The target was a DUF695 domain-containing protein.

Target sequence: MQISNDWFVAETEFENKSFIIRGRLFLDAIRQSGKFATRIALVWEYQGDEKGMPTEKETQALDSLNEKLRDILEEKEIAILTAIHIGGKTARYEYYGISAEKFSIVLNETFSEYPPLPIKIGAESDPEWNNYIETIQQFAMQP

Starting minibinder: KMFELDLSNFGGYVFPLIDEEKDRFVFVVVDKKTGEPVVYAEDEDDLTEEEREKLKERGRKLYEELKKKR

Computed backbone of the complex, before any changes:
Amino acid sequence: MQISNDWFVAETEFENKSFIIRGRLFLDAIRQSGKFATRIALVWEYQGDEKGMPTEKETQALDSLNEKLRDILEEKEIAILTAIHIGGKTARYEYYGISAEKFSIVLNETFSEYPPLPIKIGAESDPEWNNYIETIQQFAMQP
Amino acid sequence: KMFELDLSNFGGYVFPLIDEEKDRFVFVVVDKKTGEPVVYAEDEDDLTEEEREKLKERGRKLYEELKKKR
Repeated sequence: MQISNDWFVAETEFENKSFIIRGRLFLDAIRQSGKFATRIALVWEYQGDEKGMPTEKETQALDSLNEKLRDILEEKEIAILTAIHIGGKTARYEYYGISAEKFSIVLNETFSEYPPLPIKIGAESDPEWNNYIETIQQFAMQP
Repeated sequence: KMFELDLSNFGGYVFPLIDEEKDRFVFVVVDKKTGEPVVYAEDEDDLTEEEREKLKERGRKLYEELKKKR
């Protein structure tokens, strides 16, 4: 399975707070395969700066931890990272996976030696990728 | 919208499991040291004692599989 490494980046501001949205492009074949029907969200909490964005240190930590998890999930073809929303003292990583159970096994193994991490986890069935499509429609540039 | 379980105060493994009767995900957190499961859901009042025990047992099995590292 080849997974696109092309992303769009959108930046917005609301009430003097910054928000960054990264959305992965060219996933239609994977979406249409129907294999990745479970949406899993991991929401990381951070302290942030005055605009609600992670500091340089926090960014490095988030990137390192989430790259570790993403690499395993995608290598095993268990889940695909499709979008990242950053702002308001949270970094939300949106995945589509073959099952939430298999996702959680990788999550638990990857961080088994860590103390409790500042994460929230959610899961729902989204076989049509409606949440992803809304993200693309809302934030990707339109012709 | 989607229910999200906060894991920051748990020293456990998390297992999101489908509740087929209500077509939703529930979460079983299993203590890493004791293997004791706890069930979390958006509306826990909807879970019968029997459903809760079935979910706990599924969590125990997953915990045991995770502990088998071969």

Every structure and binding outcome described here came from computation, not from experiment.

The predicted effect of M2F+L66F on target engagement was a large reduction relative to the starting design. In a binder loop, F2 lay against the same target residues as the methionine had: R39, A41 and G122 to E124. On the binder helix, F66 kept target E109 and added N108. These contacts did not explain the loss, and the starting design remained the current lead.

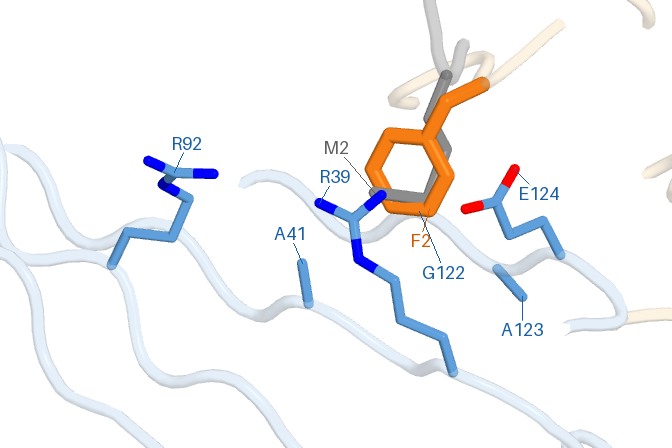
M2F, with the old side chain in gray, the new one in orange, and target R39, A41, R92 and G122 to E124 in blue. These views use one predicted model apiece and draw its polar contacts as dashes; a bond that most other predictions lack is treated as absent in the text.

The effect of M2F+F10M+L66F on computed binding, judged against the current lead, was a reduction. F2 and F66 made the same contacts as in the previous mutant, and binder loop position 10 only grazed target P116 with either side chain. The milder loss suggested some benefit from F10M, but the mutant was dropped.

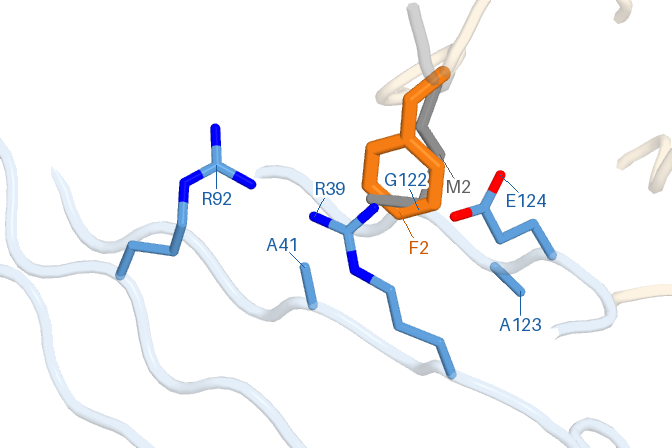
M2F beside target R39, A41 and G122 to E124.

M2F+P16I+L66F was predicted to strengthen binding. In the binder's first strand, P16 had rested on target A100 and S104. I16 kept both, reached target I121, and hydrogen-bonded through its backbone to S104 and the backbone of E101. Binder F15, L17 and F25 gained target I105, E101 and S125, respectively.

Only P16I separated this mutant from the first, so it earned the credit. Isoleucine has the backbone NH that proline lacks, which probably helped the strand settle against the target helix. All three edits were carried forward.

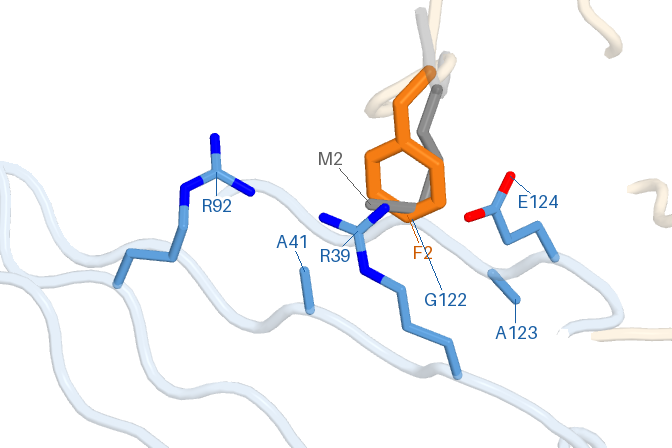
M2F among target R39, A41, R92 and G122 to E124.

For F3P+F66W, the computed call was weaker binding than the current lead. Binder loop position 3 lost its faint touch on target A123, while W66 added target S112 to N108 and E109. Proline may have constrained the loop, or tryptophan may have fitted poorly despite its wider reach. Neither was kept.

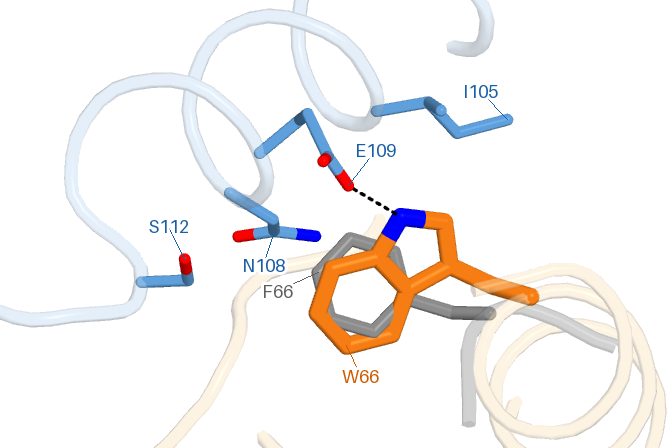
F66W with target I105, N108, E109 and S112.

The model suggested that E4R+S8D+F27E left affinity far lower than before. It found no reliable placement for the binder, so new contacts could not be read. Binder E4 had formed a salt bridge with target R92, S8 had skimmed target P116 to I119, and F27 had covered target I121 and G122. Facing arginine with arginine and putting a carboxylate on a nonpolar patch were both plausible costs.

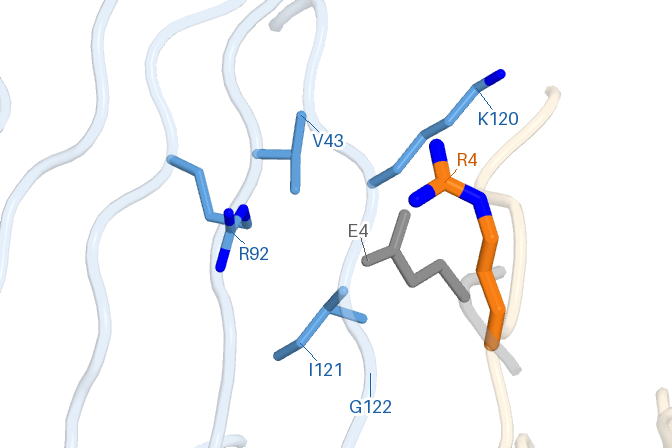
E4R with target V43, R92 and K120 to G122.

Owing to L5W+D6F+F25L, the modelled complex weakened greatly. Binder L5 had shared a backbone hydrogen bond with target I121, which W5 lost. F6 lay against target K120 and E45, but L25, in the binder's second strand, retained only target A123, giving up T38, A100, E124 and S125. The bridge from binder E4 to target R92 also broke. Poorer backbone pairing and the missing ring could both have contributed.

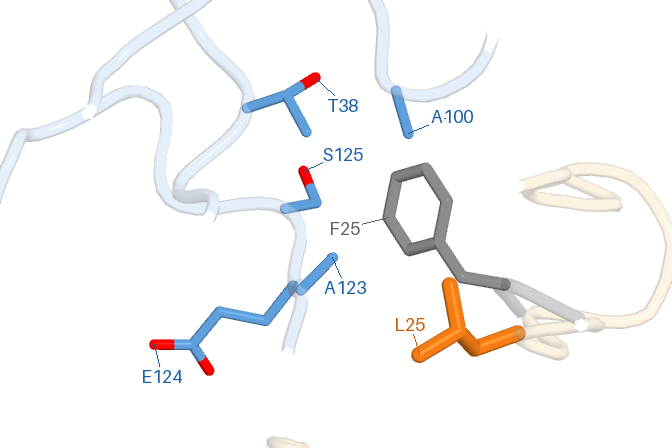
F25L with target T38, A100 and A123 to S125.

With F3T+V14D+F25Y, predicted target engagement fell far below that of the current lead. Binder T3 gained a backbone hydrogen bond to target A123, and Y25 kept most of the old ring's contacts. However, D14 lost the backbone bond that valine had made to target N108, neighbouring binder Y13 left target N108 and S112, and the bridge to target R92 disappeared. Aspartate, a poor strand former, may have loosened the first strand.

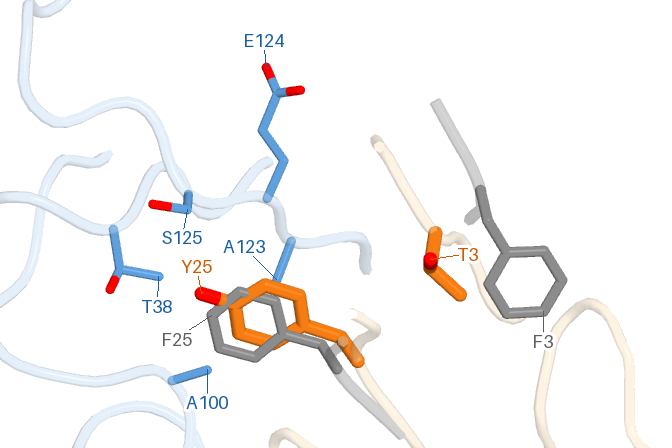
F25Y and F3T with target T38, A100 and A123 to S125.

Judged against the current lead, the expected effect of E4P+F15A was a reduction in binding. Proline removed the salt bridge to target R92, and alanine no longer reached target I105. Binder Y13 and K32 also let go of target S112. New contacts, including a salt bridge from binder R58 to target E101, apparently did not compensate.

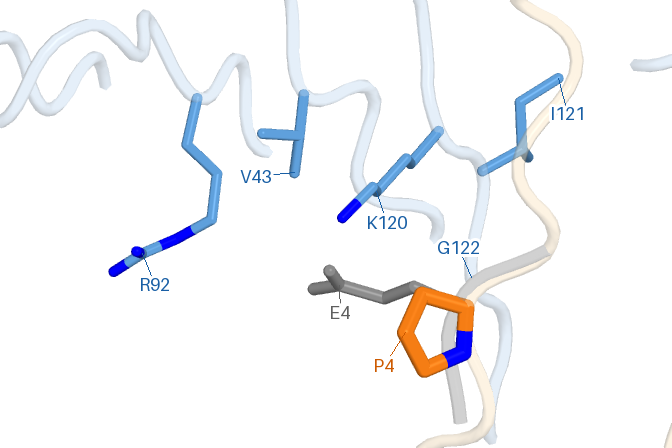
E4P with target V43, R92 and K120 to G122.

D6R+F15N+K32Q sharply weakened predicted binding. Binder R6 formed a salt bridge with target E45, but N15 only brushed target I105, and Q32 lost the lysine's hydrogen bond to the target S112 backbone. As in the previous mutant, added charge pairs seemed a poor exchange for the contacts of binder F15 and K32.

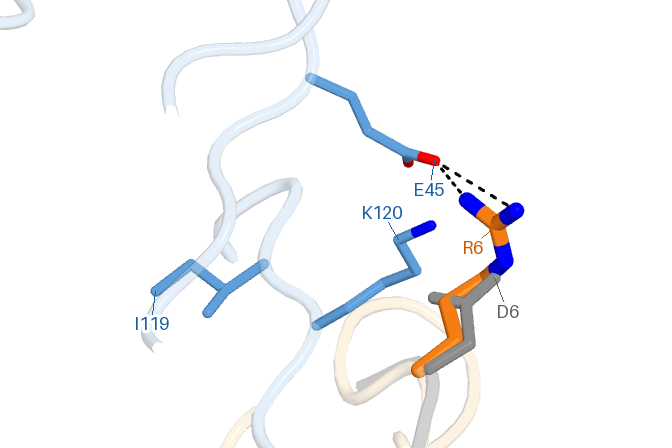
D6R with target E45, I119 and K120.

The computed call on S8F+Y13N+F27I was much weaker binding. Binder F8 found target E45, but N13 kept only a trace of the tyrosine's contact with target N108 and S112, and I27 hardly reached target I121. The links to target R92 and the S112 backbone went too. Removing a ring from each binder strand probably left the interface underfilled.

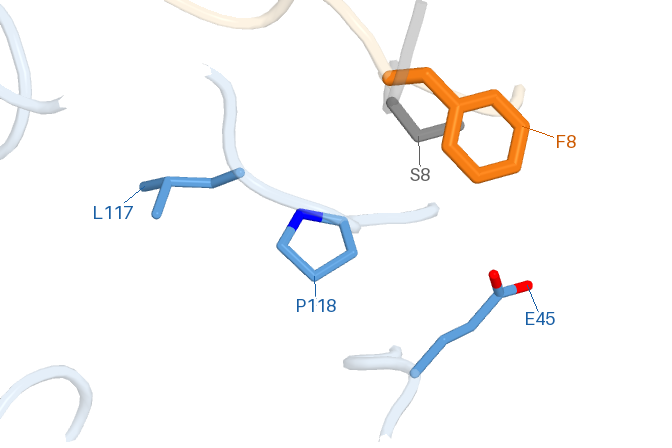
S8F with target E45, L117 and P118.

According to the model, L5F+L7F+F27T left affinity much lower. Binder F5 and F7 preserved the backbone bonds to target I121 and I119, and F7 also reached target L107. T27, however, made no lasting contact, and the bridge to target R92 was lost. A small residue at binder position 27 was again a suspect, although the bulkier loop could not be excluded.

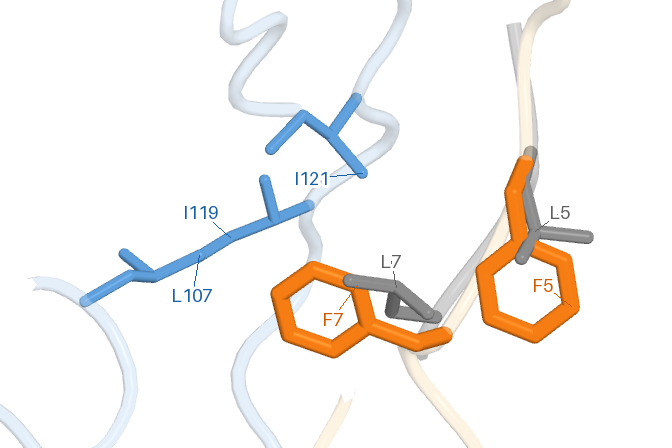
L7F and L5F with target L107, I119 and I121.

Owing to F10M+G11N, the complex was predicted to strengthen. Both binder loop positions only grazed target P116 before and after, but binder K32 gained a hydrogen bond to the target Y114 backbone. The benefit may have been indirect, through a change in loop shape. The second mutant had hinted that F10M helped, while G11N was never tested alone. Both edits joined the current lead.

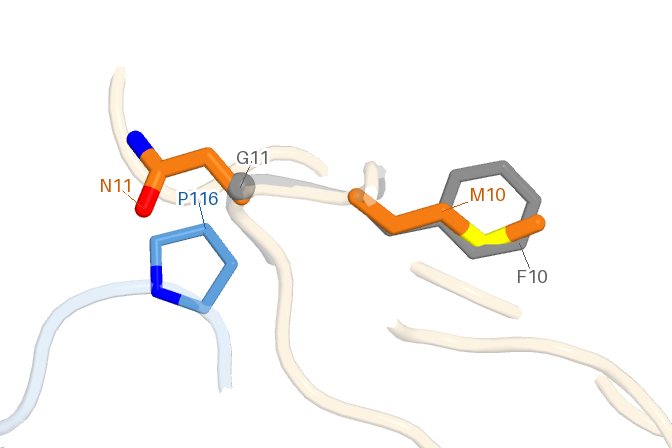
F10M and G11N with target P116.

The effect of D6I+N11L+I16N on modelled target engagement was a large reduction, with no dependable bound structure. In the current lead, binder D6 had leaned on target K120, N11 had sat near target P116, and I16 had fitted against target A100, S104 and I121. A polar amide probably suited that last site poorly, though the two hydrophobic loop edits may also have hurt.

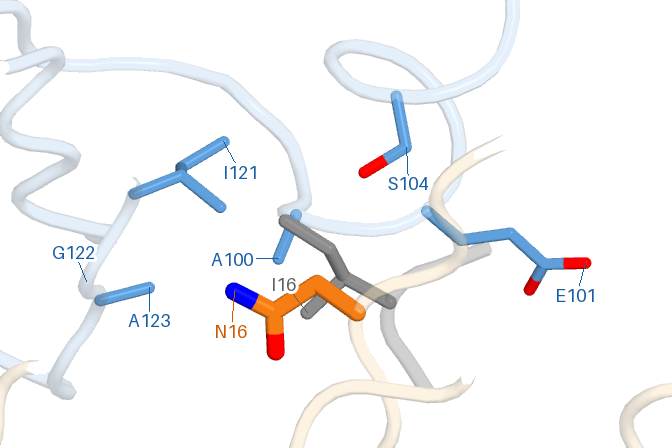
I16N with target A100, E101, S104 and I121 to A123.

Against the current lead, the effect of E4I+F25W was a reduction in predicted binding. Binder I4 traded the salt bridge with target R92 for contact with K120 and I121. W25 held target T38, A100, A123 and E124 but not S125, so the larger ring reached nothing new. The costs of the two edits could not be separated.

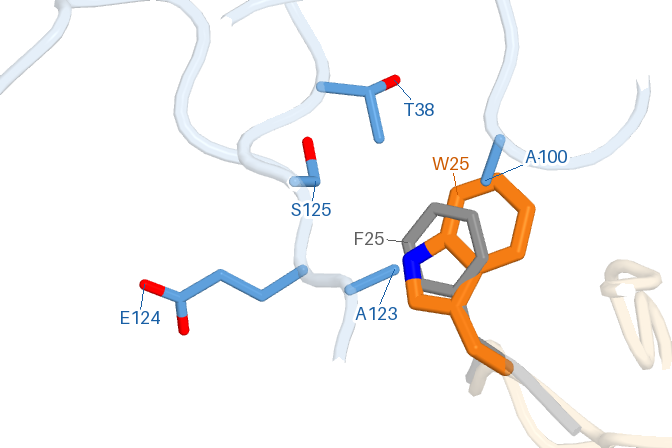
F25W with target T38, A100 and A123 to S125.

F27Y+L62K left predicted binding about unchanged. Binder Y27 stayed on target G122 and exchanged contact with I121 for a hydrogen bond to the A123 backbone. On the binder helix, K62 stayed against target E101 and added a salt bridge to it. The pair seemed tolerated, perhaps because the ring survived, but the current lead stood.

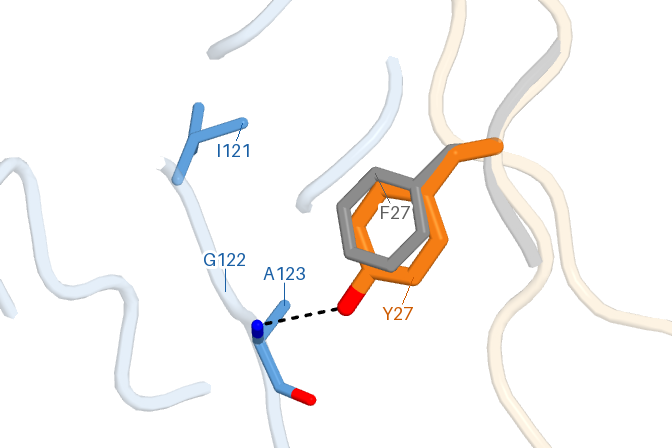
F27Y with target I121, G122 and A123.

For F15H+L17N+F66E, the computed call was far weaker binding. Binder H15 lost target I105, N17 lost target E101, and E66 lost target E109, whose like charge may have repelled it. The backbone bond from binder I16 to target E101 also vanished. Together, the polar replacements appeared to loosen the binder's hold along the target helix.

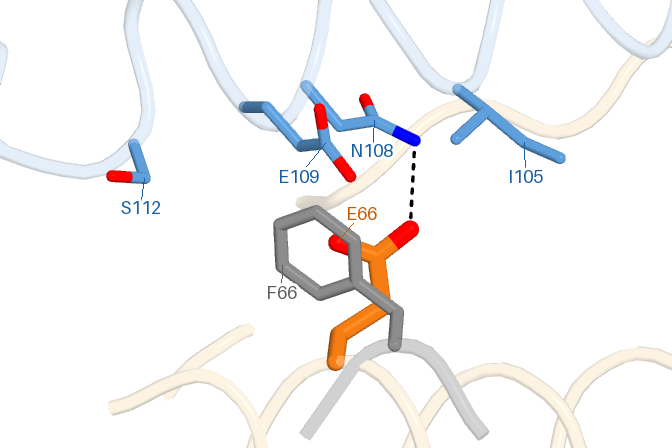
F66E with target I105, N108, E109 and S112.

The model suggested that D6M+S8L+I16T left affinity far lower than before. Binder M6 still lay on target K120, and L8 remained peripheral. T16 added a side-chain hydrogen bond to target S104 but lost target I121 and the backbone bond to E101. This fitted a preference for a hydrophobic residue at binder position 16, although the bridge to target R92 was lost as well.

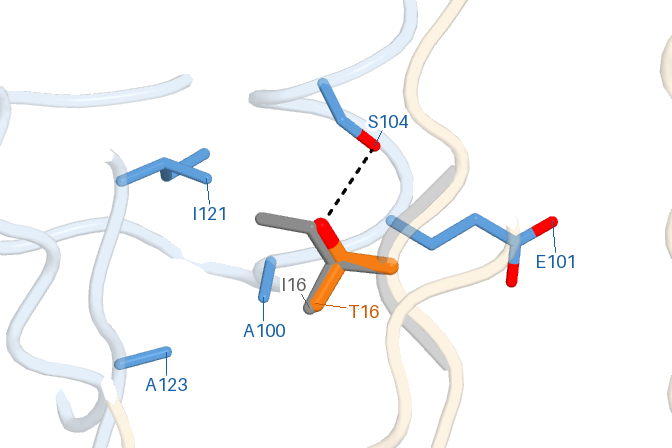
I16T with target A100, E101, S104, I121 and A123.

The best design carried M2F+F10M+G11N+P16I+L66F. It was predicted to bind far better than the start, with a confidently modelled interface.

Final sequence: KFFELDLSNMNGYVFILIDEEKDRFVFVVVDKKTGEPVVYAEDEDDLTEEEREKLKERGRKLYEEFKKKR

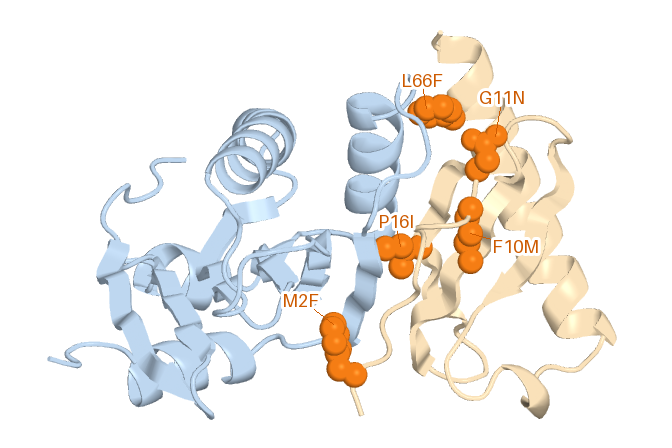
The final complex, with the target in pale blue, the binder in pale orange, and side chains that differ from the start as orange spheres.

The predictions favored a binder that held both the target's I119 to S125 strand and its A100 to E109 helix. The clearest gain came from isoleucine at binder position 16, which offered a free backbone NH and a hydrophobic side chain spanning the two. Along the target strand, the favored design used backbone bonds from binder L5 and L7, rings at 25 and 27, and an acidic E4 opposite target R92. Along the target helix, it used the backbone of binder V14 and aromatic or hydrophobic side chains at 13, 15 and 17, while binder K32 bonded to the target loop beyond. Binder M10 and N11 were favored as a pair, whereas F2 and F66 were carried along without evidence that they helped.

Mostly on the evidence of combined edits, the predictions disfavored polar replacements at binder positions 14 to 17, smaller side chains at 13, 15, 25 and 27, and loss of the bridge to target R92. New salt bridges or hydrogen bonds elsewhere did not rescue those mutants.